# Reshaping an antibody interface on a bacterial RNA-binding protein

Target, an RNA-binding protein from Nitrospirota (possibly a single domain): MCDLKAYVRKNGSEREELLLESVNQVRSEGDEVILRNLFGEEVRVRGLVREVSLVKSRLVVEQV

Starting antibody Fv: VH: EVKLLESGGGLVQPGGSQKLSCAASGFDFGDSSMSWVRQAPGKGLEWIGEIKPDGNEINYTPSLKDKFIISRDNAKNTLYLQMSKVRSEDTALYYCARTISSVIRYWGQGTTLTVSS VL: DIVMTQAAFSNPVTLGTSASISCRSSKSLLDDDGNNYLYWYLQKPGQSPQLLIYQAEIFYSGVPDRFSSSGSGTDFTLRISRVEAEDVGVYYCAQGVDGPQTFGGGTKLEIK

Predicted structure:
């Protein structure tokens, strides 16, 4: 069962910041990524999904 | 699901002491920074302070530092605010908050402290 | 301390029209990493505050596309097109750059 921590990173930056926990849905709408967790919380960020690791239980959105 | 429930408010006389509690569930409390924020009636939000996950670093709004003591009990998943020498200006709704990446992300419902003669 | 300034009330708006809420900081919130450490919270009547916007541009909690955020450095604006009844409440800006996190005084969104 996917239960991911979603991080954001600015393009060219090493720093990742946690935006949302328990993420189980990811979709794209235009130039935005929409993240939703098990509890119905949602985050909308302009960017691209750059990493998804089920082994590490994480995903990264690179912000544009 | 993150849940934060404050308790311990009520009526206190000026000069008195009070200890507020916040019961936390739905996340790894021991890995989270926690904060207290208050809101006087009809007024805005005032950050009180933050305590790091292991309890070894506590940061306060400077004007409140000698008056309020933040602590935590990670075995009980509980955050505390000890207040001393309270005054009428301390009448407020007190919020427990979970901080992620140095930003308050989740708020409890608050508990009201009323300081009255 | 960084002082965050907001007007206490927005201009009253008719449902379905636009509203703008301004926030000014006493010091630049733009960091060397290119991010503005400016956050918007909404407190609906009788409720706790909730985070709406992270670092001036990332939107939380199902905030609809009719909300937009602009500004950089010291001047920031939250704009709501097509205001709906559920948008009523007090909007706070807050900084996360330096020292204790500080909040603006809040701006109450008023509907005619």
């Amino acid at each position: 069962m996917c239960d991911l921590k979603a991080y954001v990173r600015k393009n060219g930056s090493e720093r990742e910041e946690l935006l949302l926990e328990s993420v189980n849905q990811v979709r794209s709408e235009g130039d935005e990524v929409i993240l939703r967790n098990l509890f119905g919380e949602e985050v909308r960020v302009r960017g691209l999904v750059r990493e998804v690791s089920l082994v590490k239980s994480r995903l990264v959105v690179e912000q544009v | 699901e993150v849940k934060l429930l404050e308790s311990g408010g009520g009526l206190v006389q000026p000069g008195g002491s009070q200890k507020l509690s916040c019961a936390a569930s739905g996340f790894d409390f021991g890995d989270s920074s926690m904060s207290w924020v208050r809101q006087a009636p009809g007024k805005g939000l005032e950050w009180i302070g933050e305590i790091k996950p292991d309890g070894n670093e506590i940061n306060y709004t400077p004007s409140l530092k000698d008056k309020f003591i933040i602590s935590r009990d990670n075995a009980k998943n509980t955050l505390y605010l000890q207040m001393s020498k309270v005054r009428s200006e301390d009448t407020a709704l007190y919020y427990c908050a979970r901080t992620i990446s140095s930003v308050i992300r989740y708020w409890g419902q608050g508990t009201t402290l009323t300081v009255s003669s | 301390d960084i002082v965050m300034t907001q007007a206490a009330f927005s201009n009253p708006v008719t449902l379905g029209t636009s509203a703008s809420i301004s926030c000014r900081s006493s010091k630049s919130l733009l960091d060397d990493d290119g991010n503005n450490y400016l956050y918007w919270y909404l407190q609906k009547p009788g409720q706790s505050p909730q985070l709406l916007i992270y670092q001036a541009e990332i939107f939380y909690s199902g905030v609809p596309d009719r909300f937009s955020s602009s500004g950089s450095g010291t001047d920031f604006t939250l704009r709501i097109s097509r205001v709906e009844a559920e948008d009523v409440g007090v909007y706070y800006c807050a900084q996360g750059v330096d020292g204790p996190q500080t909040f603006g005084g809040g701006t109450k969104l008023e509907i005619k």

The site lies mostly on strands of the target. Hydrophobic Val8, Leu18, Leu19, Val43 and Val45 sit among charged Glu17, Glu21, Glu41, Glu42 and Arg44, while loops contribute Lys10, Arg15 and Phe39. The antibody engages it mainly through CDR-H3, CDR-L1 and CDR-L2.

All structures and binding effects described here are computed, and none has been measured. Numbering is sequential along each chain. Antibody residues carry a VH or VL label, and unlabelled residues belong to the target. Each trial is compared with the parent sequence, the best design up to that point.

## CDR-L1 and its neighbouring loops

Trial 1 combines VH R105K and VL Y37L. Summed up briefly, the prediction is far worse. In the parent, VH Arg105 forms a salt bridge with Glu41 and VL Tyr37 hydrogen-bonds to Arg15. Lysine keeps the charge but lacks arginine's broad guanidinium group, and leucine has no hydroxyl. Either could matter, but the variant cannot be placed reliably on the target.

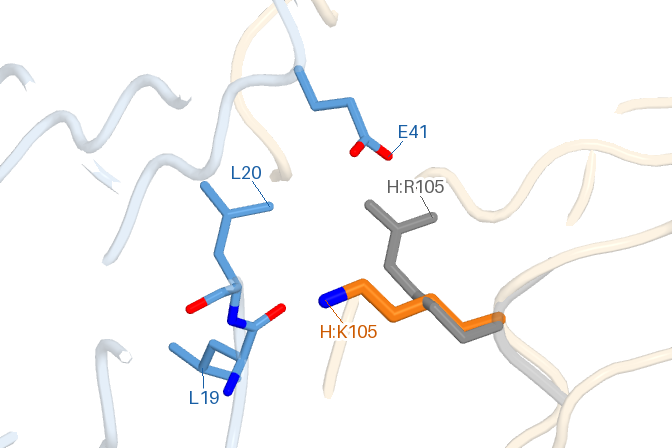
VH R105K overlaid on the parent's pose near Leu19, Leu20 and Glu41, with the old side chain gray, the new one orange and target residues blue. Only one of the repeated predictions is pictured each time, with dashes for its possible hydrogen bonds; the text counts only contacts that most of the models share.

Trial 2 makes VH S101T with VL G34N, F59A and Y60A. Predicted affinity turns out much lower, with no dependable binding geometry. VH Ser101 and VL Gly34 only graze the target in the parent. VL Phe59, however, rests on Arg44 and pairs with its backbone, while VL Tyr60 covers Leu19 and Val43 and hydrogen-bonds to the Leu19 backbone. Cutting both rings back to alanine plausibly removes too much packing.

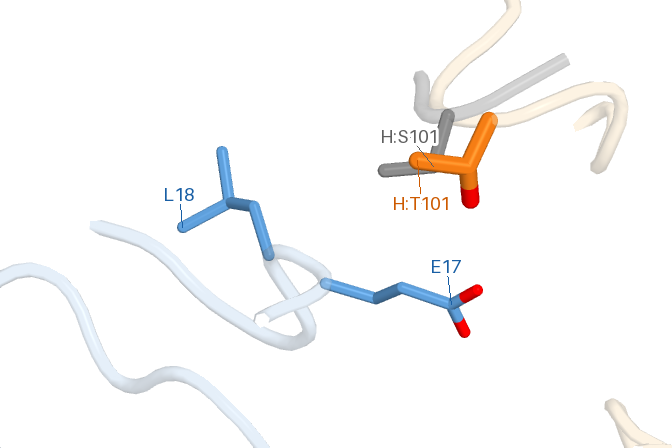
VH S101T overlaid on the parent's pose beside Glu17 and Leu18.

Trial 3 introduces VL D33H and Y37F. In this variant, the modelled hold on the target is weaker. VL Asp33 gives up its salt bridge with Arg15, and the histidine leans on Ser13 instead. VL Phe37, lacking the hydroxyl that bonded to Arg15, makes no lasting contact. The pose shifts, and the VL Val63 backbone loses its bond to Arg44. Releasing Arg15 from both partners is a likely cause.

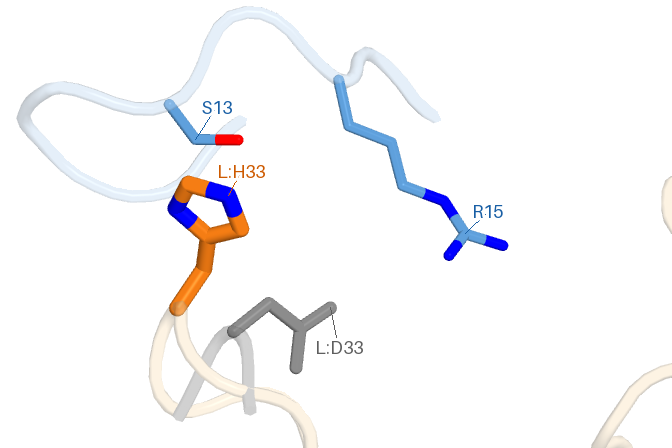
VL D33H with Ser13 and Arg15.

Trial 4 evaluates VL D33F and Y60R. This binder is predicted to bind far more weakly than the parent sequence, and its placement is uncertain. Phenylalanine cannot reproduce the salt bridge to Arg15, and arginine brings a charge to the position that covers Leu19 and Val43. Both look like poor chemical matches.

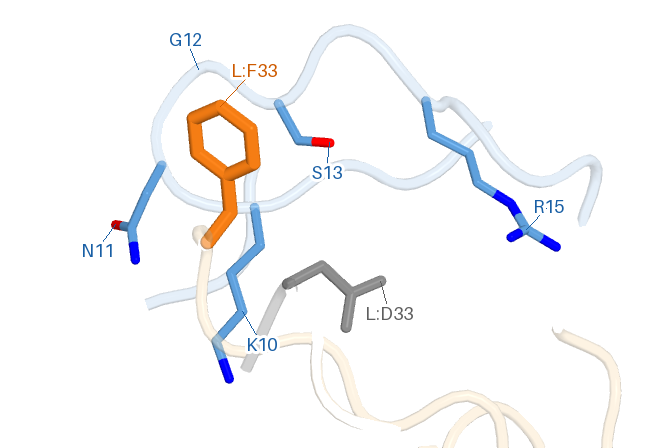
VL D33F beside the target segment from Lys10 to Arg15.

## CDR-L2 and the strand around Arg44

Trial 5, with VL D32S, F59Y, Y60M and G99L, seems in the model to diminish affinity sharply. No reliable complex emerges. Tyrosine preserves the ring that lies on Arg44, and methionine stays hydrophobic, though it cannot offer the hydroxyl of VL Tyr60. VL Asp32 and Gly99 have no persistent target contacts to lose, so the contacts leave the size of the drop unexplained.

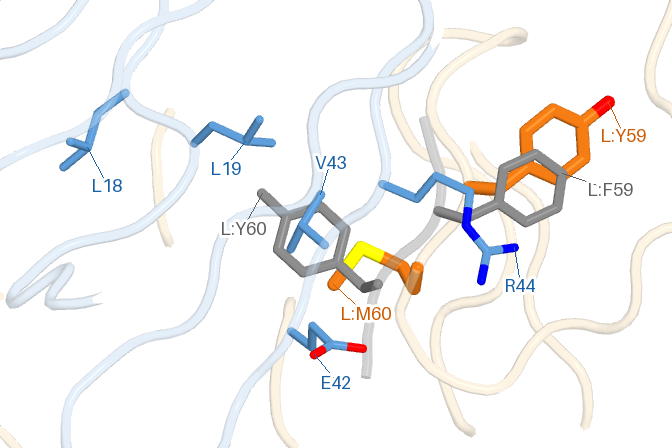
VL F59Y and Y60M with Leu18, Leu19 and Glu42 to Arg44.

Trial 6 joins VH Y106P to VL D33T, Y37N and F59H. The short verdict on predicted binding is much worse, with no trustworthy pose. Proline removes the ring and hydroxyl with which VH Tyr106 engages Glu41. Both partners of Arg15 change too, as does the ring on Arg44, so no single replacement can be blamed.

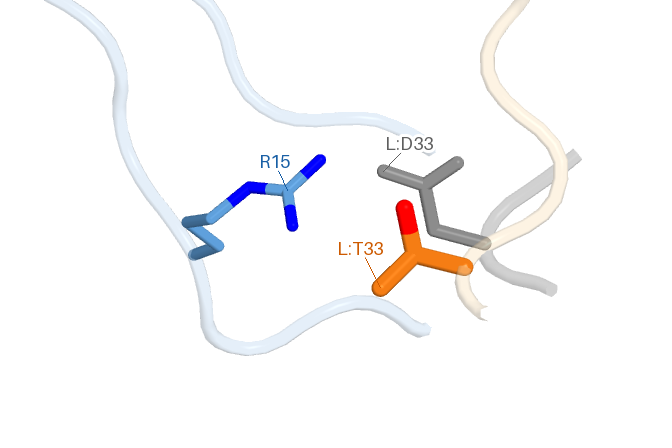
VL D33T overlaid on the parent's pose next to Arg15.

Trial 7 makes VL D33Q, F59Y, Y60M and Q101R. Computed affinity comes out higher, and this variant becomes the parent sequence. VL Tyr59 keeps the packing and backbone pairing with Arg44. VL Met60 still covers Leu19 and Val43, without tyrosine's bond to the Leu19 backbone, which now bonds to VH Arg105. VL Ser61 adds packing on Glu41 and a further bond to the Glu42 backbone, while VL Val63 loses its bond to Arg44. VL Gln33 trades the Arg15 salt bridge for a hydrogen bond to Ser13, and VL Arg101 makes no sustained contact.

The credit belongs to the whole set. Because F59Y and Y60M also appear in trial 5, that loss probably involves D32S or G99L, or the pair depends on its companions here.

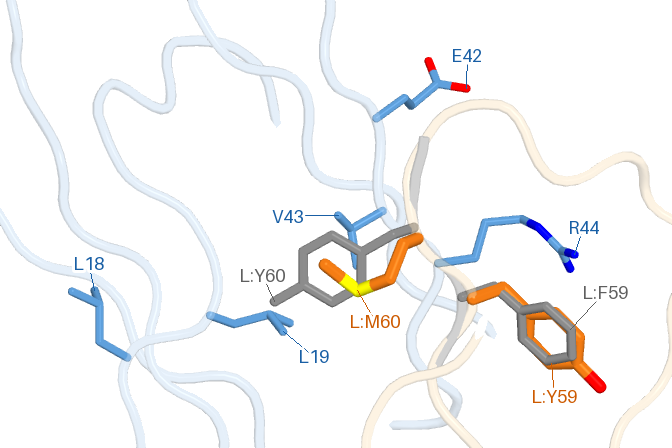
VL Y60M and F59Y with Leu18, Leu19 and Glu42 to Arg44.

Trial 8 introduces VL G34T and Y59P. The variant's predicted grip is far weaker. It adopts a different pose, in which VL Thr34 lies against Arg46, whereas the glycine brushed Lys10. VL Pro59 makes no stable contact. Proline has neither an aromatic ring nor a backbone NH, so it may well break the strand-like pairing with Arg44.

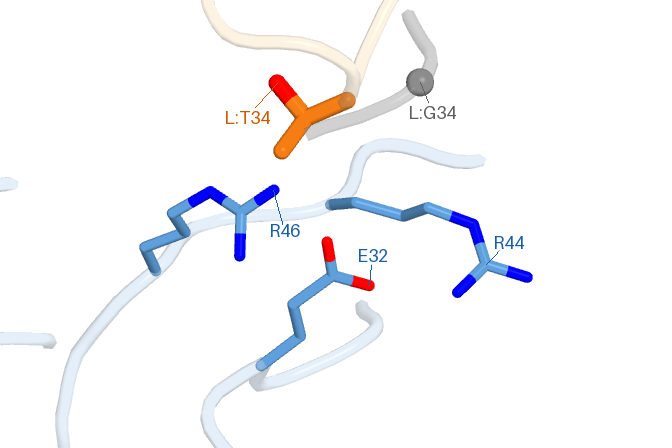
VL G34T near Glu32, Arg44 and Arg46, with the parent binder overlaid on the new pose.

Trial 9 tests VL D32N, E57D, Y59F and S61I. Binding is expected to be much weaker than the parent's, and no convincing pose is found. VL Glu57 pairs with Lys10 and bonds to Gln63, and aspartate keeps its charge. Phenylalanine at VL 59 already worked in the starting model. Isoleucine is the more drastic change, putting a branched, nonpolar group where VL Ser61 fits against Glu41 and Glu42. It is a plausible cause, though VL Asp32, which barely reaches Arg15, also changes.

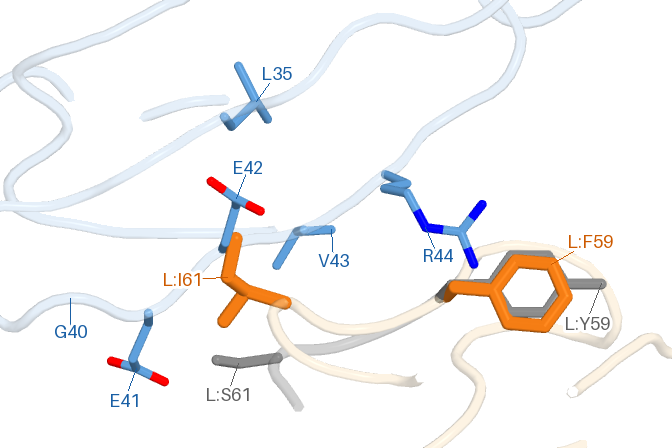
VL S61I and Y59F overlaid on the parent's pose near Leu35 and Gly40 to Arg44.

## CDR-H3 and the patch around Leu19

Trial 10, pairing VH R98N with VL M60F, appears to cut predicted affinity severely and leaves the pose unresolved. Neutral asparagine cannot replace the salt bridge from VH Arg98 to Glu21. Phenylalanine is stiffer than methionine, but tyrosine once fitted over Leu19 and Val43, so the missing charge is the more natural suspect.

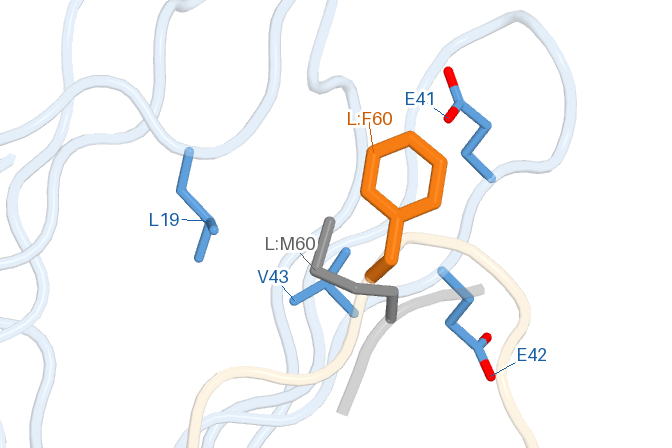
VL M60F overlaid on the parent's pose near Leu19 and Glu41 to Val43.

Trial 11 combines VH I100W with VL D32L, Y54L and E57Q. Put simply, the forecast is far worse, without a credible complex. Tryptophan may crowd the spot where VH Ile100 meets Leu18. VL Leu54 cannot keep tyrosine's hydrogen bond to Glu17, and VL Gln57 lacks the charge that pairs with Lys10. The share due to each replacement is unknown.

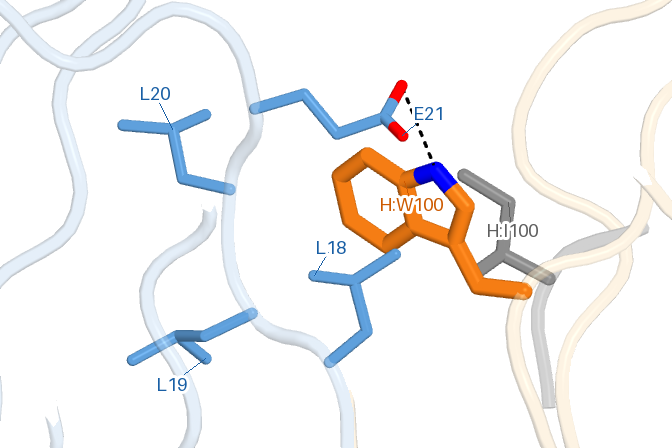
VH I100W beside Leu18 to Glu21.

Trial 12 makes VH I100L with VL Q33D, E57D and S61N. Predicted affinity proves higher, and these replacements enter the parent sequence. VH Leu100 still packs on Leu18, and VL Asp57 retains both Lys10 and Gln63. VL Asn61 keeps the backbone pairing with Glu42 but sheds serine's other contacts. VL Gly62 now pairs with the Glu42 backbone too, and VL Gln55 settles against Lys10.

The restored VL Asp33 drops the Ser13 hydrogen bond and only skims that loop. VH Arg105 loses its bond to Leu19, and VL Asp31 loses a salt bridge with Arg15. Extended backbone pairing may outweigh these losses, although no replacement is tested alone.

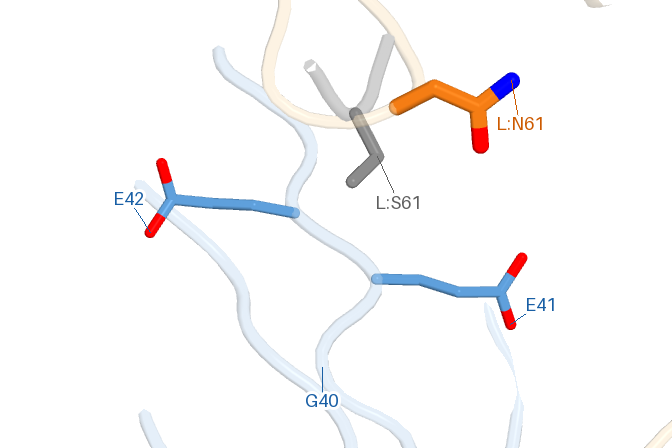
VL S61N with Gly40, Glu41 and Glu42.

Trial 13 introduces VH S101P and Y106E with VL Y59R and M60D. The computed hold on the target is much weaker, and the binder has no well-defined position. VH Ser101 by now packs on Glu17 and bonds to the Leu18 backbone, a bond proline cannot donate. The other replacements put an acid beside Glu41, a base beside Arg44 and a charge against Leu19 and Val43. Repulsion and the cost of burying charge probably add up.

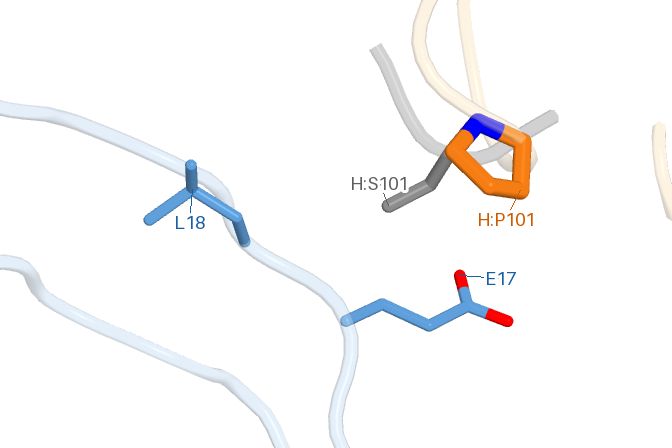
VH S101P overlaid on the parent's pose beside Glu17 and Leu18.

## Across the site, from Lys10 to Arg44

Trial 14 examines VL N35Q, Y37F, D57T and Y59I. This binder is predicted to fall far below the parent sequence, with no secure pose. Glutamine lengthens the side chain resting on Lys10, and threonine removes the charge paired with it. The hydroxyl for Arg15 and the ring on Arg44 also go, so the loss may be spread across the site.

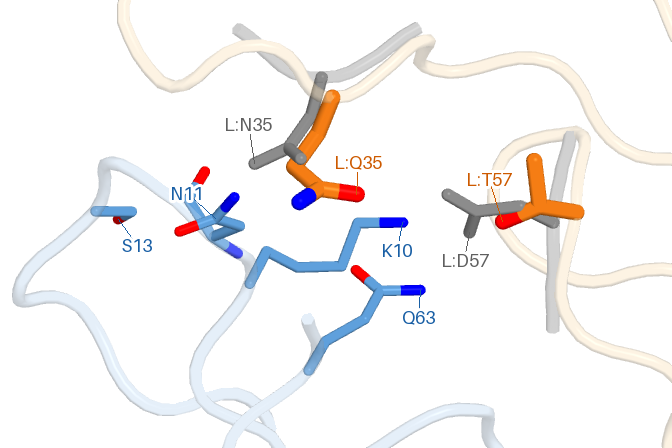
VL N35Q and D57T overlaid on the parent's pose near Lys10, Asn11, Ser13 and Gln63.

Trial 15, with VH E57T and T99E, seems to enhance modelled affinity, and both replacements are carried forward. Neither position, in CDR-H2 and CDR-H3 respectively, contacts the target steadily before or after. The visible gain is a hydrogen bond from VL Gln55 to Lys10. An indirect effect on loop shape or charge distribution is possible, but the contacts do not establish one.

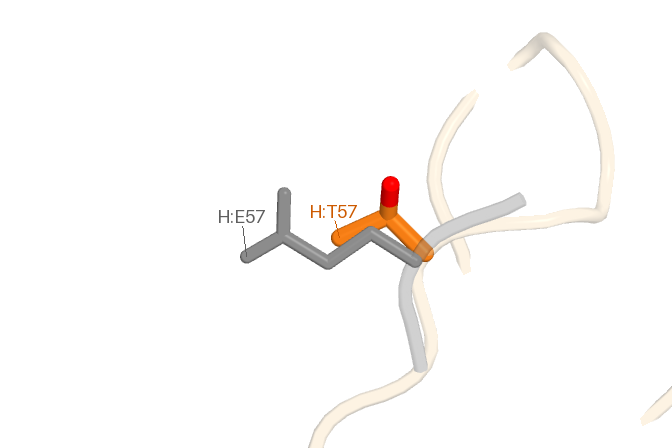
VH E57T, with no target residue close enough to be drawn.

Trial 16 makes VL I58M and M60Q. In brief, predicted binding is far worse, and the pose is unreliable. In the parent, VL Ile58 nestles among Val8, Leu19, Val45 and Gln63, while VL Met60 lies on Val43. Flexible methionine may fill the isoleucine's place less well, and glutamine brings a polar amide to a hydrophobic surface.

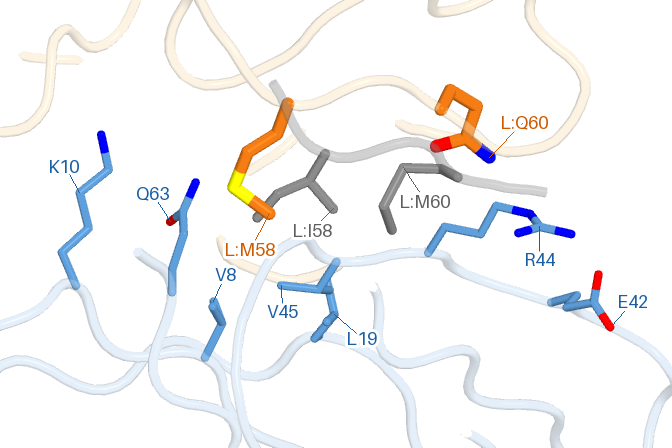
VL I58M and M60Q among Val8, Lys10, Leu19, Glu42, Arg44, Val45 and Gln63.

Trial 17 pairs VH S101T with VL Y59D. Predicted affinity ends up much lower. VL Asp59 keeps the backbone pairing and packing with Arg44 and adds a salt bridge. Other bonds form from VL Asp31 to Arg15, VL Asn35 to Lys10 and VL Tyr37 to Glu17. However, VH Thr101, though still against Glu17, loses the bond to the Leu18 backbone, and VL Gln55 loses its bond to Lys10. The contacts do not readily explain so large a drop. New polar pairs must repay the cost of shedding water, and these may not compensate for the lost ring and hydrogen bonds.

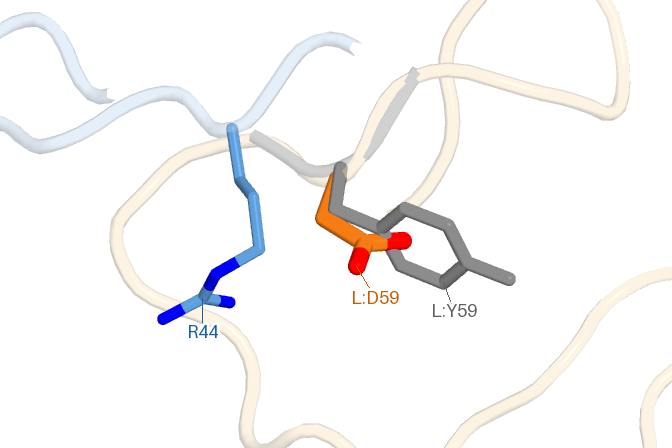
VL Y59D with Arg44.

## What this target asks of a binder

The best design overall comes from trial 15: VH: EVKLLESGGGLVQPGGSQKLSCAASGFDFGDSSMSWVRQAPGKGLEWIGEIKPDGNTINYTPSLKDKFIISRDNAKNTLYLQMSKVRSEDTALYYCARELSSVIRYWGQGTTLTVSS VL: DIVMTQAAFSNPVTLGTSASISCRSSKSLLDDDGNNYLYWYLQKPGQSPQLLIYQADIYMNGVPDRFSSSGSGTDFTLRISRVEAEDVGVYYCAQGVDGPRTFGGGTKLEIK

It carries VH E57T, T99E and I100L with VL E57D, F59Y, Y60M, S61N and Q101R. It is predicted to bind far better than the starting antibody, with a confidently modelled interface in which VL Asp33 again forms a salt bridge with Arg15.

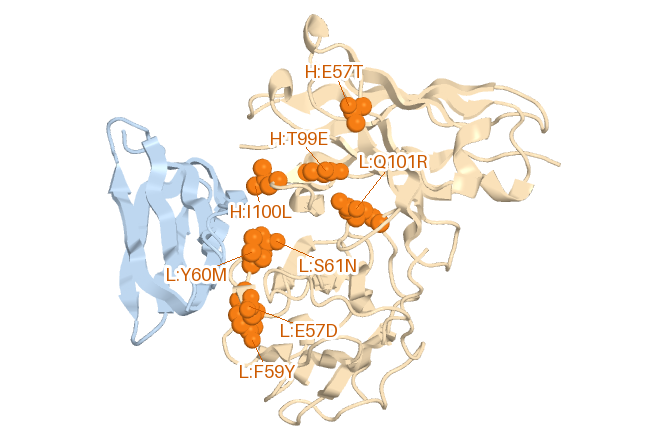
The final complex, with the target pale blue, the binder pale orange and side chains that differ from the start as orange spheres.

The predictions favor a CDR-L2 that runs alongside the target's strand, pairing VL 59 with the Arg44 backbone and VL 61 and 62 with that of Glu42. They favor tyrosine or phenylalanine at VL 59 and a compact polar residue at VL 61. The hydrophobic patch suits isoleucine at VL 58, methionine or tyrosine at VL 60, and leucine or isoleucine at VH 100.

Around that core, the favored designs keep VH Arg98 for Glu21, VH Arg105 and Tyr106 for Glu41, and VH Ser101 for the Leu18 backbone. They also keep an acid at VL 57 for Lys10, VL Tyr37 for Arg15, and VL Tyr54 and Gln55 for Glu17. VL 33 accepts aspartate or glutamine.

The predictions argue against proline in the contacting loops, charged or amide side chains at VL 60, like charges facing each other, and giving up the ring at VL 59, even for a salt bridge. Since every trial changes several residues, these preferences are inferences from combinations.